The binder discussed here covers a patch of helix and loop on a DUF5615 domain-containing protein from Halococcus. The patch offers aromatic rings, polar groups and charges of both signs.

Target sequence: MAYRILCDENVDPHTVQYLEREGHEAIHVGQALALGVDDHEVAAYAHENEMVILTNDTDFLDPSLHPDRTVLFYTNNRIPAYELAALVAELTEYYPSQNDLPDELYLAEKNG

The starting design is a 63-residue minibinder with three helices: SDEDLPPMSDEETQEAERQLSPEEISEVMEEAAAEGEGEDDDMEAASRIFRRALQRVLRRKAQ

This is the structural model for those sequences.
């Protein structure tokens, strides 16, 4: 099943192209809104458009920031965009629908 | 052969991605897909194949 993904401002914009190639819908916050937009505006946009947020910003893990969100969280700021998208694409094996995703999911890189 | 290329680091790969246009990235992905037609479910191998394809496209661009 395809996810609808909003890539936060720190996510490499090339991630969008890779996600789309995997069959997901994706947009970067710089295109959908603007760079430098407050996190609560990003969360509101994602909620209004039924999108899952892809981010490395821990502010999105704070439930007081927004009441309804689904967050895919990663920590490696040097991760190549292709590999970040591959981590997301792998999730469909465990979560066939976007609605099956937990509120917060940590994307763990594989060793090697 | 392109099989002998040293693997790029995460940082080198990220920088290479940033240098390419969307059209060039599509070319990389098409080459990676062709190389991986053995239906490789291993994400580590898929990443290695992608990085090799990226290196090939970069070399052609530099020529």

On the target, His14, Gln17, Tyr18 and Arg21 line one helix, while Ala81, Tyr82 and Glu83 belong to another. Loops contribute Asp12, Arg78, Ile79, Pro80 and Lys110.

All structures and outcomes here are computed predictions, untested by experiment. Mutations are always in the binder, and each variant is compared with the reference, the best design so far. The first reference is the starting design, which has no reliable placement on the target.

## Variant 1: Q14E/P22V/F50Y

The prediction flags Q14E/P22V/F50Y as probably looser than the reference. The mutations add a negative charge to helix 1, replace a proline in helix 2 and add a hydroxyl to a ring in helix 3. Neither design docks convincingly, so contacts cannot explain the difference. The starting design stays.

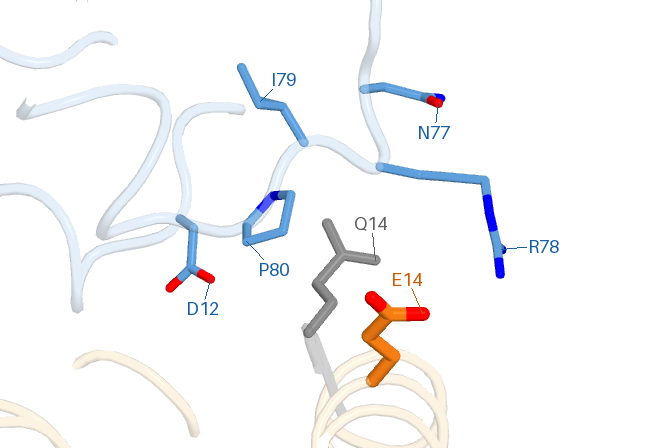
Q14E near target Asn77, Arg78 and Pro80, with the old side chain gray, the new one orange and target residues blue. Here and below, any dashes link polar atoms that lie close in one sampled model; the text goes by what most predictions agree on, which may be fewer bonds.

## Variant 2: D10N/M29K

Introduced into the reference, D10N/M29K produces a predicted loss in binding. Helix 1 gives up a negative charge, and helix 2 trades a hydrophobic side chain for a positive one. Placement is still uncertain, leaving no structural explanation, and both mutations are dropped.

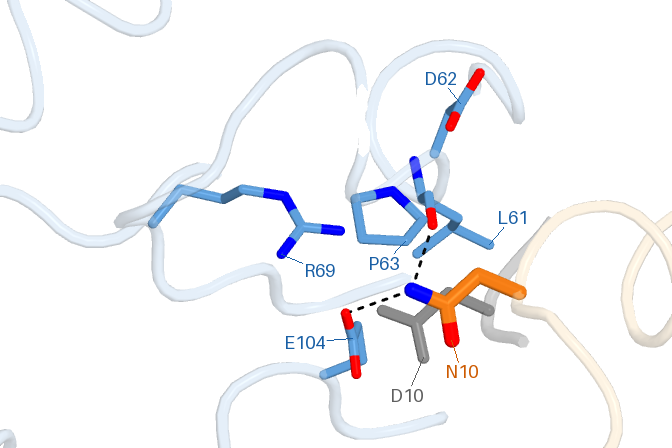
D10N near target Asp62, Arg69 and Glu104, with the old binder laid onto the new pose.

## Variant 3: F50P

Against the target, F50P makes for a worse predicted binder. Proline removes an aromatic ring and cannot donate a backbone hydrogen bond, so it may disturb helix 3. With no dependable pose, that remains an inference from general chemistry. Phe50 stays.

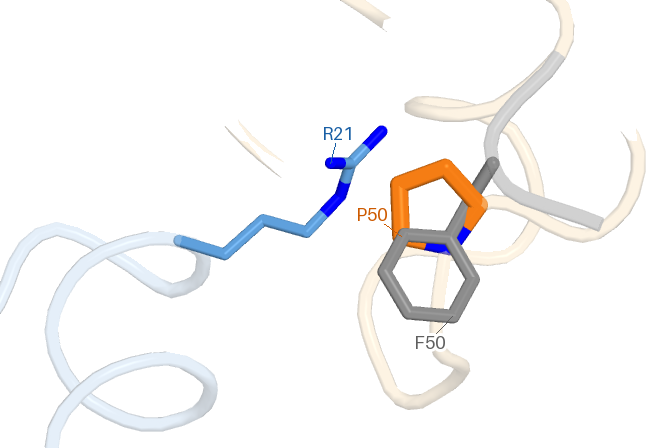
F50P and target Arg21, with the old binder laid onto the new pose.

## Variant 4: M43K

M43K is flagged as probably tighter than the reference in the prediction. The binder now has a credible placement, in which Lys43 on helix 3 forms a salt bridge with target Glu90. This charge pair may help favor one orientation, something neutral methionine could not do in the same way. The variant becomes the reference.

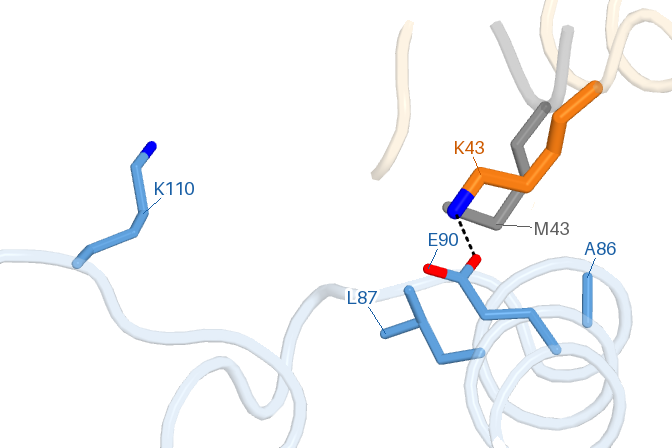
M43K beside target Ala86, Leu87, Glu90 and Lys110.

## Variant 5: Q14V/P22D/S26L

Q14V/P22D/S26L brings a predicted gain in binding. On helix 1, Gln14 hydrogen-bonds to the backbone of target Asn77 and Ile79 and leans on Arg78; valine instead rests against the target's Pro80, a natural partner for a small hydrophobic group.

On helix 2, Asp22 keeps proline's backbone hydrogen bond to target Gln17, lies against that residue and adds a hydrogen bond to target His14. Leu26 only grazes Gln17, giving up serine's hydrogen bonds to it and to target Arg21, and binder Ile25 loses its Gln17 contact. The new Pro80 and His14 contacts may outweigh these losses, though no single mutation can take the credit. All three are carried forward.

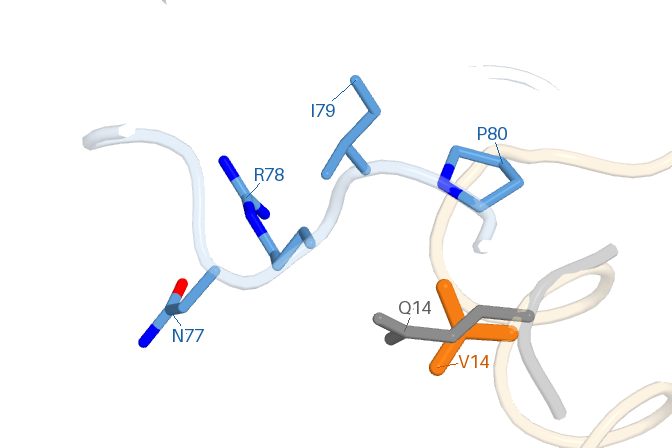
Q14V beside target Asn77, Arg78, Ile79 and Pro80.

## Variant 6: V14F/R51Q

V14F/R51Q makes for a much worse binder in the prediction, and the docking becomes unreliable. Phenylalanine may be too bulky for the place where Val14 meets target Pro80. On helix 3, glutamine cannot reproduce the salt bridge from Arg51 to target Glu83. Either could be responsible, and neither is kept.

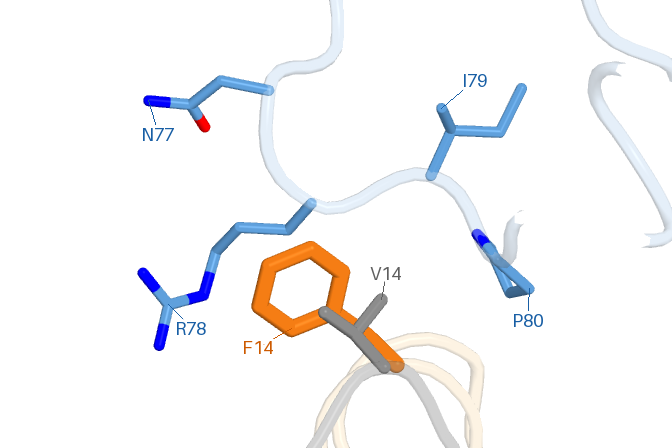
V14F beside target Arg78, Ile79 and Pro80.

## Variant 7: E17K/E44Q

The prediction flags E17K/E44Q as probably far looser than the reference, with no trustworthy placement left. Binder Glu17, on helix 1, hydrogen-bonds to target Tyr18 and to the backbone of Ala81 and Tyr82. It also nestles against Tyr18, Pro80 and Ala81, and its own backbone bonds to target His14.

Lysine might seem attractive because target Asp12 is close, but its side chain cannot accept hydrogen bonds as a carboxylate does. Binder Glu44 merely brushes target Lys110, so E17K is the likelier cause, although it is not tested alone. The reference stands.

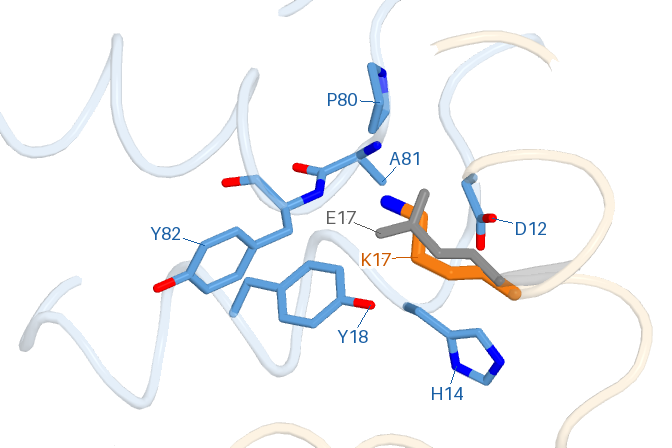
E17K among target Asp12, His14, Tyr18, Pro80, Ala81 and Tyr82, with the variant laid onto the earlier design's pose.

## Variant 8: E11D

Introduced into the reference, E11D produces essentially no net change in predicted binding. Both acids form a salt bridge from helix 1 to target Arg78, whose long, flexible side chain can presumably accommodate either length. Glu11 remains for now.

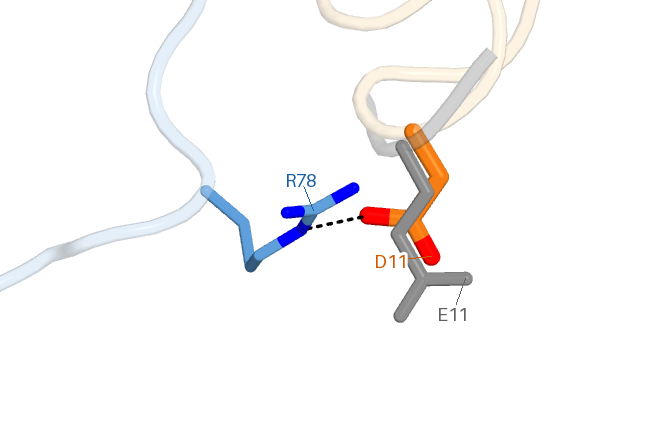
E11D beside target Arg78.

## Variant 9: E30D/S47D

Against the target, E30D/S47D makes for a better predicted binder. On helix 2, Glu30 hardly reaches target Arg21, whereas the shorter Asp30 forms a salt bridge with it. A longer side chain does not guarantee better geometry.

The other changes look unfavorable. Ser47 on helix 3 touches and hydrogen-bonds to target Glu83, while aspartate puts a like charge beside it. Binder Asp22 also loses its backbone bond to target Gln17. The new salt bridge plausibly outweighs these costs, and the pair enters the reference together.

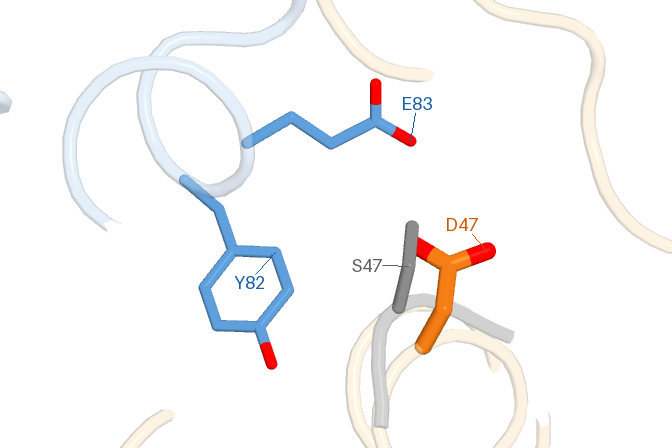
S47D beside target Tyr82 and Glu83.

## Variant 10: M29A

M29A is flagged as probably binding far more loosely than the reference, and the predicted pose is no longer dependable. Met29 extends from helix 2 across target Gln17, Tyr18 and Arg21. Alanine's methyl group is presumably too short to cover that surface. This single mutation shows how much depends on one side chain, and Met29 stays.

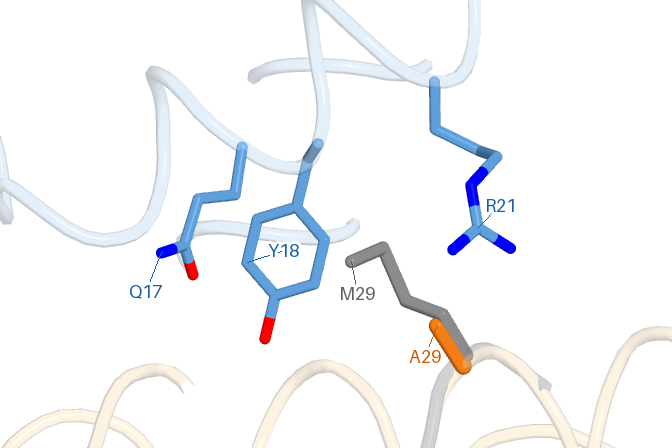
M29A near target Gln17, Tyr18 and Arg21, with the variant laid onto the earlier design's pose.

## Variant 11: D47M/K61R

D47M/K61R produces a large loss in predicted binding. Methionine removes the like-charge pairing with target Glu83 and settles against that residue and Tyr82, which looks helpful. Position 61, late in helix 3, makes no lasting target contact with either side chain. The contacts do not explain this result, and the reference is unchanged.

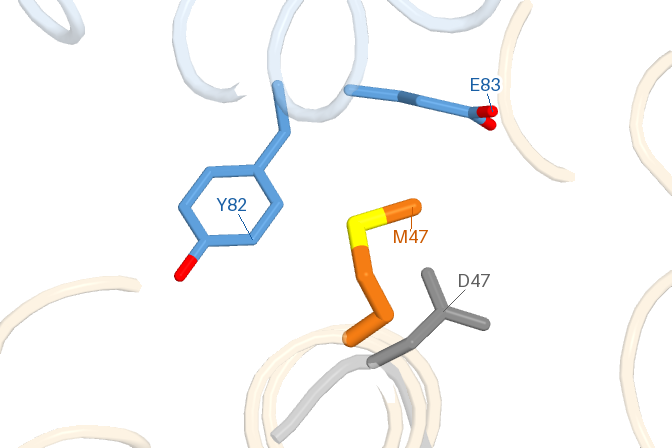
D47M beside target Tyr82 and Glu83.

## Variant 12: E11D/D40K/A46R

E11D/D40K/A46R makes for a better binder in the prediction. Asp11 preserves both the packing and the salt bridge with target Arg78. Neither loop position 40 nor helix 3 position 46 touches the target consistently, before or after, but binder Asp47 gains contact with target Tyr82.

Since E11D alone was neutral in an earlier reference, the added positive charges may act indirectly, perhaps by steadying this acidic binder. All three mutations are carried forward.

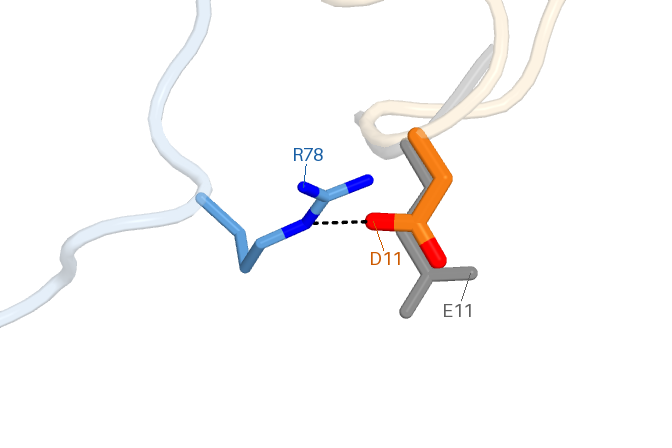
E11D next to target Arg78.

## Variant 13: R46Q/R51K

The prediction flags R46Q/R51K as probably looser than the reference. Binder Arg51 lies against target Tyr82, hydrogen-bonds to it and forms a salt bridge with Glu83. Lysine keeps the charge but retains only a faint touch on Glu83, suggesting that arginine's reach and flat guanidinium group matter. Gln46 adds only a glancing contact with target Tyr82. Both arginines stay.

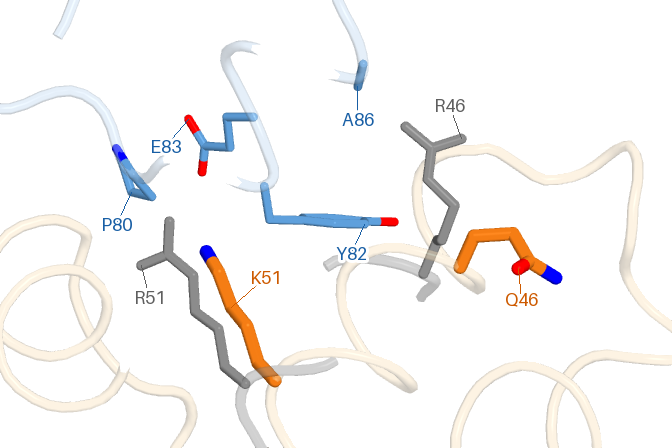
R51K and R46Q near target Pro80, Tyr82, Glu83 and Ala86.

## Variant 14: D11E/M29F/D30E

Introduced into the reference, D11E/M29F/D30E produces a large predicted loss in binding. Glu11 keeps the salt bridge to target Arg78, though with less packing. Phe29 contacts target Tyr18 and Arg21 but misses Gln17, and Glu30 loses the Arg21 salt bridge. Binder Asp22 also releases target His14.

Losses at three positions along helix 2 suggest that it sits less well, perhaps because a rigid ring cannot follow the surface as methionine does. The variant is set aside.

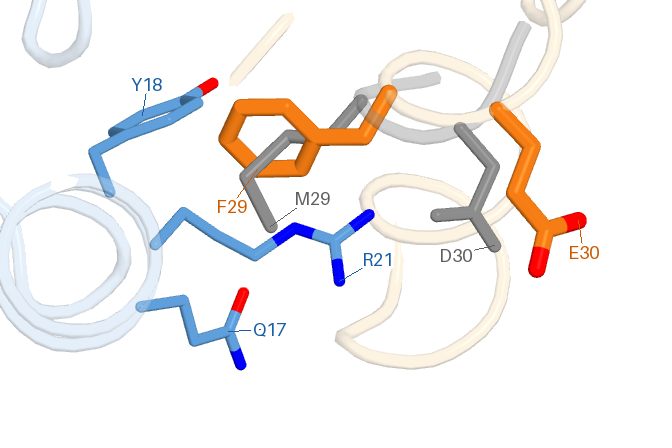
M29F and D30E beside target Gln17, Tyr18 and Arg21.

## Variant 15: D10E/F50H

Against the target, D10E/F50H makes for a much worse predicted binder. Like Asp10, Glu10 touches target Pro80 and sits near Glu83; it adds a hydrogen bond to Asn76 but approaches another acid, Glu109. His50 keeps phenylalanine's contacts with target Tyr18 and Tyr82 and adds a hydrogen bond to Tyr18.

Meanwhile, binder Glu17 loses both its hydrogen bond and its packing with Tyr18. The new bonds may be poor compensation for added repulsion and a disturbed Glu17. Neither mutation is kept.

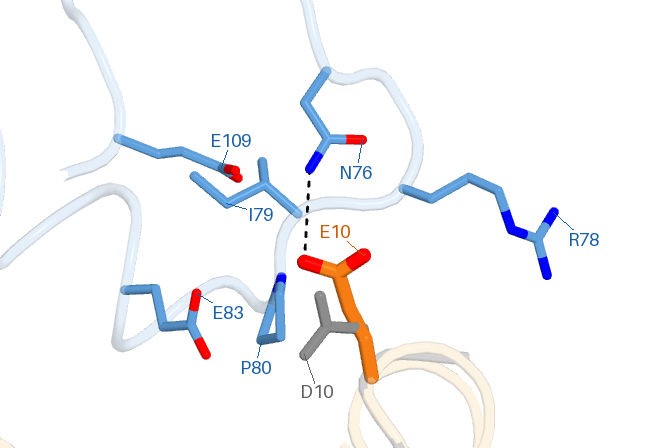
D10E near target Asn76, Pro80, Glu83 and Glu109.

## Variant 16: D11E/K43M/F50Q

D11E/K43M/F50Q is flagged as probably far looser than the reference, and its modelled placement is uncertain. Gln50 removes the ring that meets target Tyr18 and Tyr82. K43M undoes an earlier gain, although Lys43 by now only skims target Lys110, so its value may be indirect. The swap at position 11 was neutral in the opposite direction, making the other two the likelier causes. The reference holds.

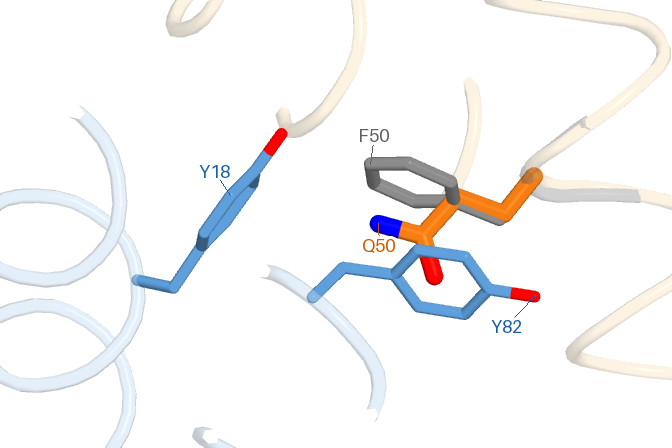
F50Q near target Tyr18 and Tyr82, with the variant laid onto the earlier design's pose.

## Variant 17: D11S

D11S leaves predicted binding about the same. Serine gives up the salt bridge and most of the contact with target Arg78, and binder Asp47 loses a hydrogen bond to target Tyr82. These interactions apparently contribute little, as is often true of salt bridges that compete with water. The reference keeps Asp11.

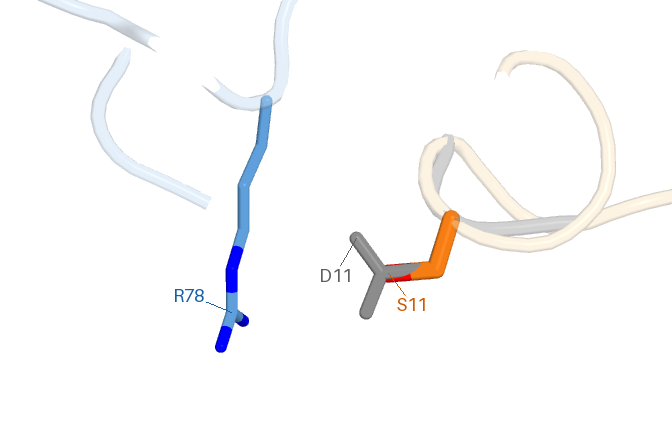
D11S beside target Arg78.

## What the target asks of a binder

The best design overall is variant 12, which carries E11D/Q14V/P22D/S26L/E30D/D40K/M43K/A46R/S47D. It has a confidently modelled interface and is predicted to bind far better than the starting design.

Final sequence: SDEDLPPMSDDETVEAERQLSDEEILEVMDEAAAEGEGEKDDKEARDRIFRRALQRVLRRKAQ

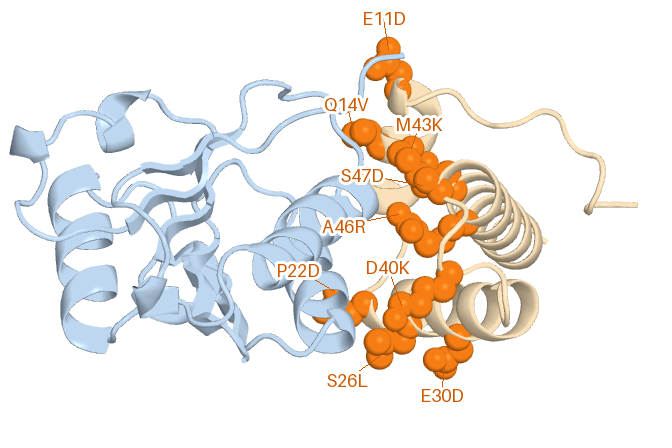
The final complex, with the target pale blue, the binder pale orange and side chains that differ from the start shown as orange spheres.

The predictions favor covering the target's two tyrosines and Pro80 with well-fitted nonpolar side chains. On the binder, that means flexible Met29 across target Gln17, Tyr18 and Arg21, aromatic Phe50 against Tyr18 and Tyr82, and compact Val14 on Pro80. Binder Thr13 and Ile25 extend this cover, though neither is varied.

They also favor precisely placed polar groups: binder Glu17 bonding to target Tyr18 and the backbone of Ala81 and Tyr82, Arg51 engaging Tyr82 and Glu83, Asp22 meeting His14, and Asp30 pairing with Arg21. Lys43 is worth keeping despite its slight final contact, and Asp47 is tolerated beside target Glu83. Position 11 accepts aspartate, glutamate or serine.

The clearest thing to avoid is shrinking Met29. Mostly on the evidence of combined mutations, the predictions also disfavor reversing the charge at 17, replacing Phe50 or Arg51, putting a large ring at 14 or 29, and lengthening the acids at 10 or 30.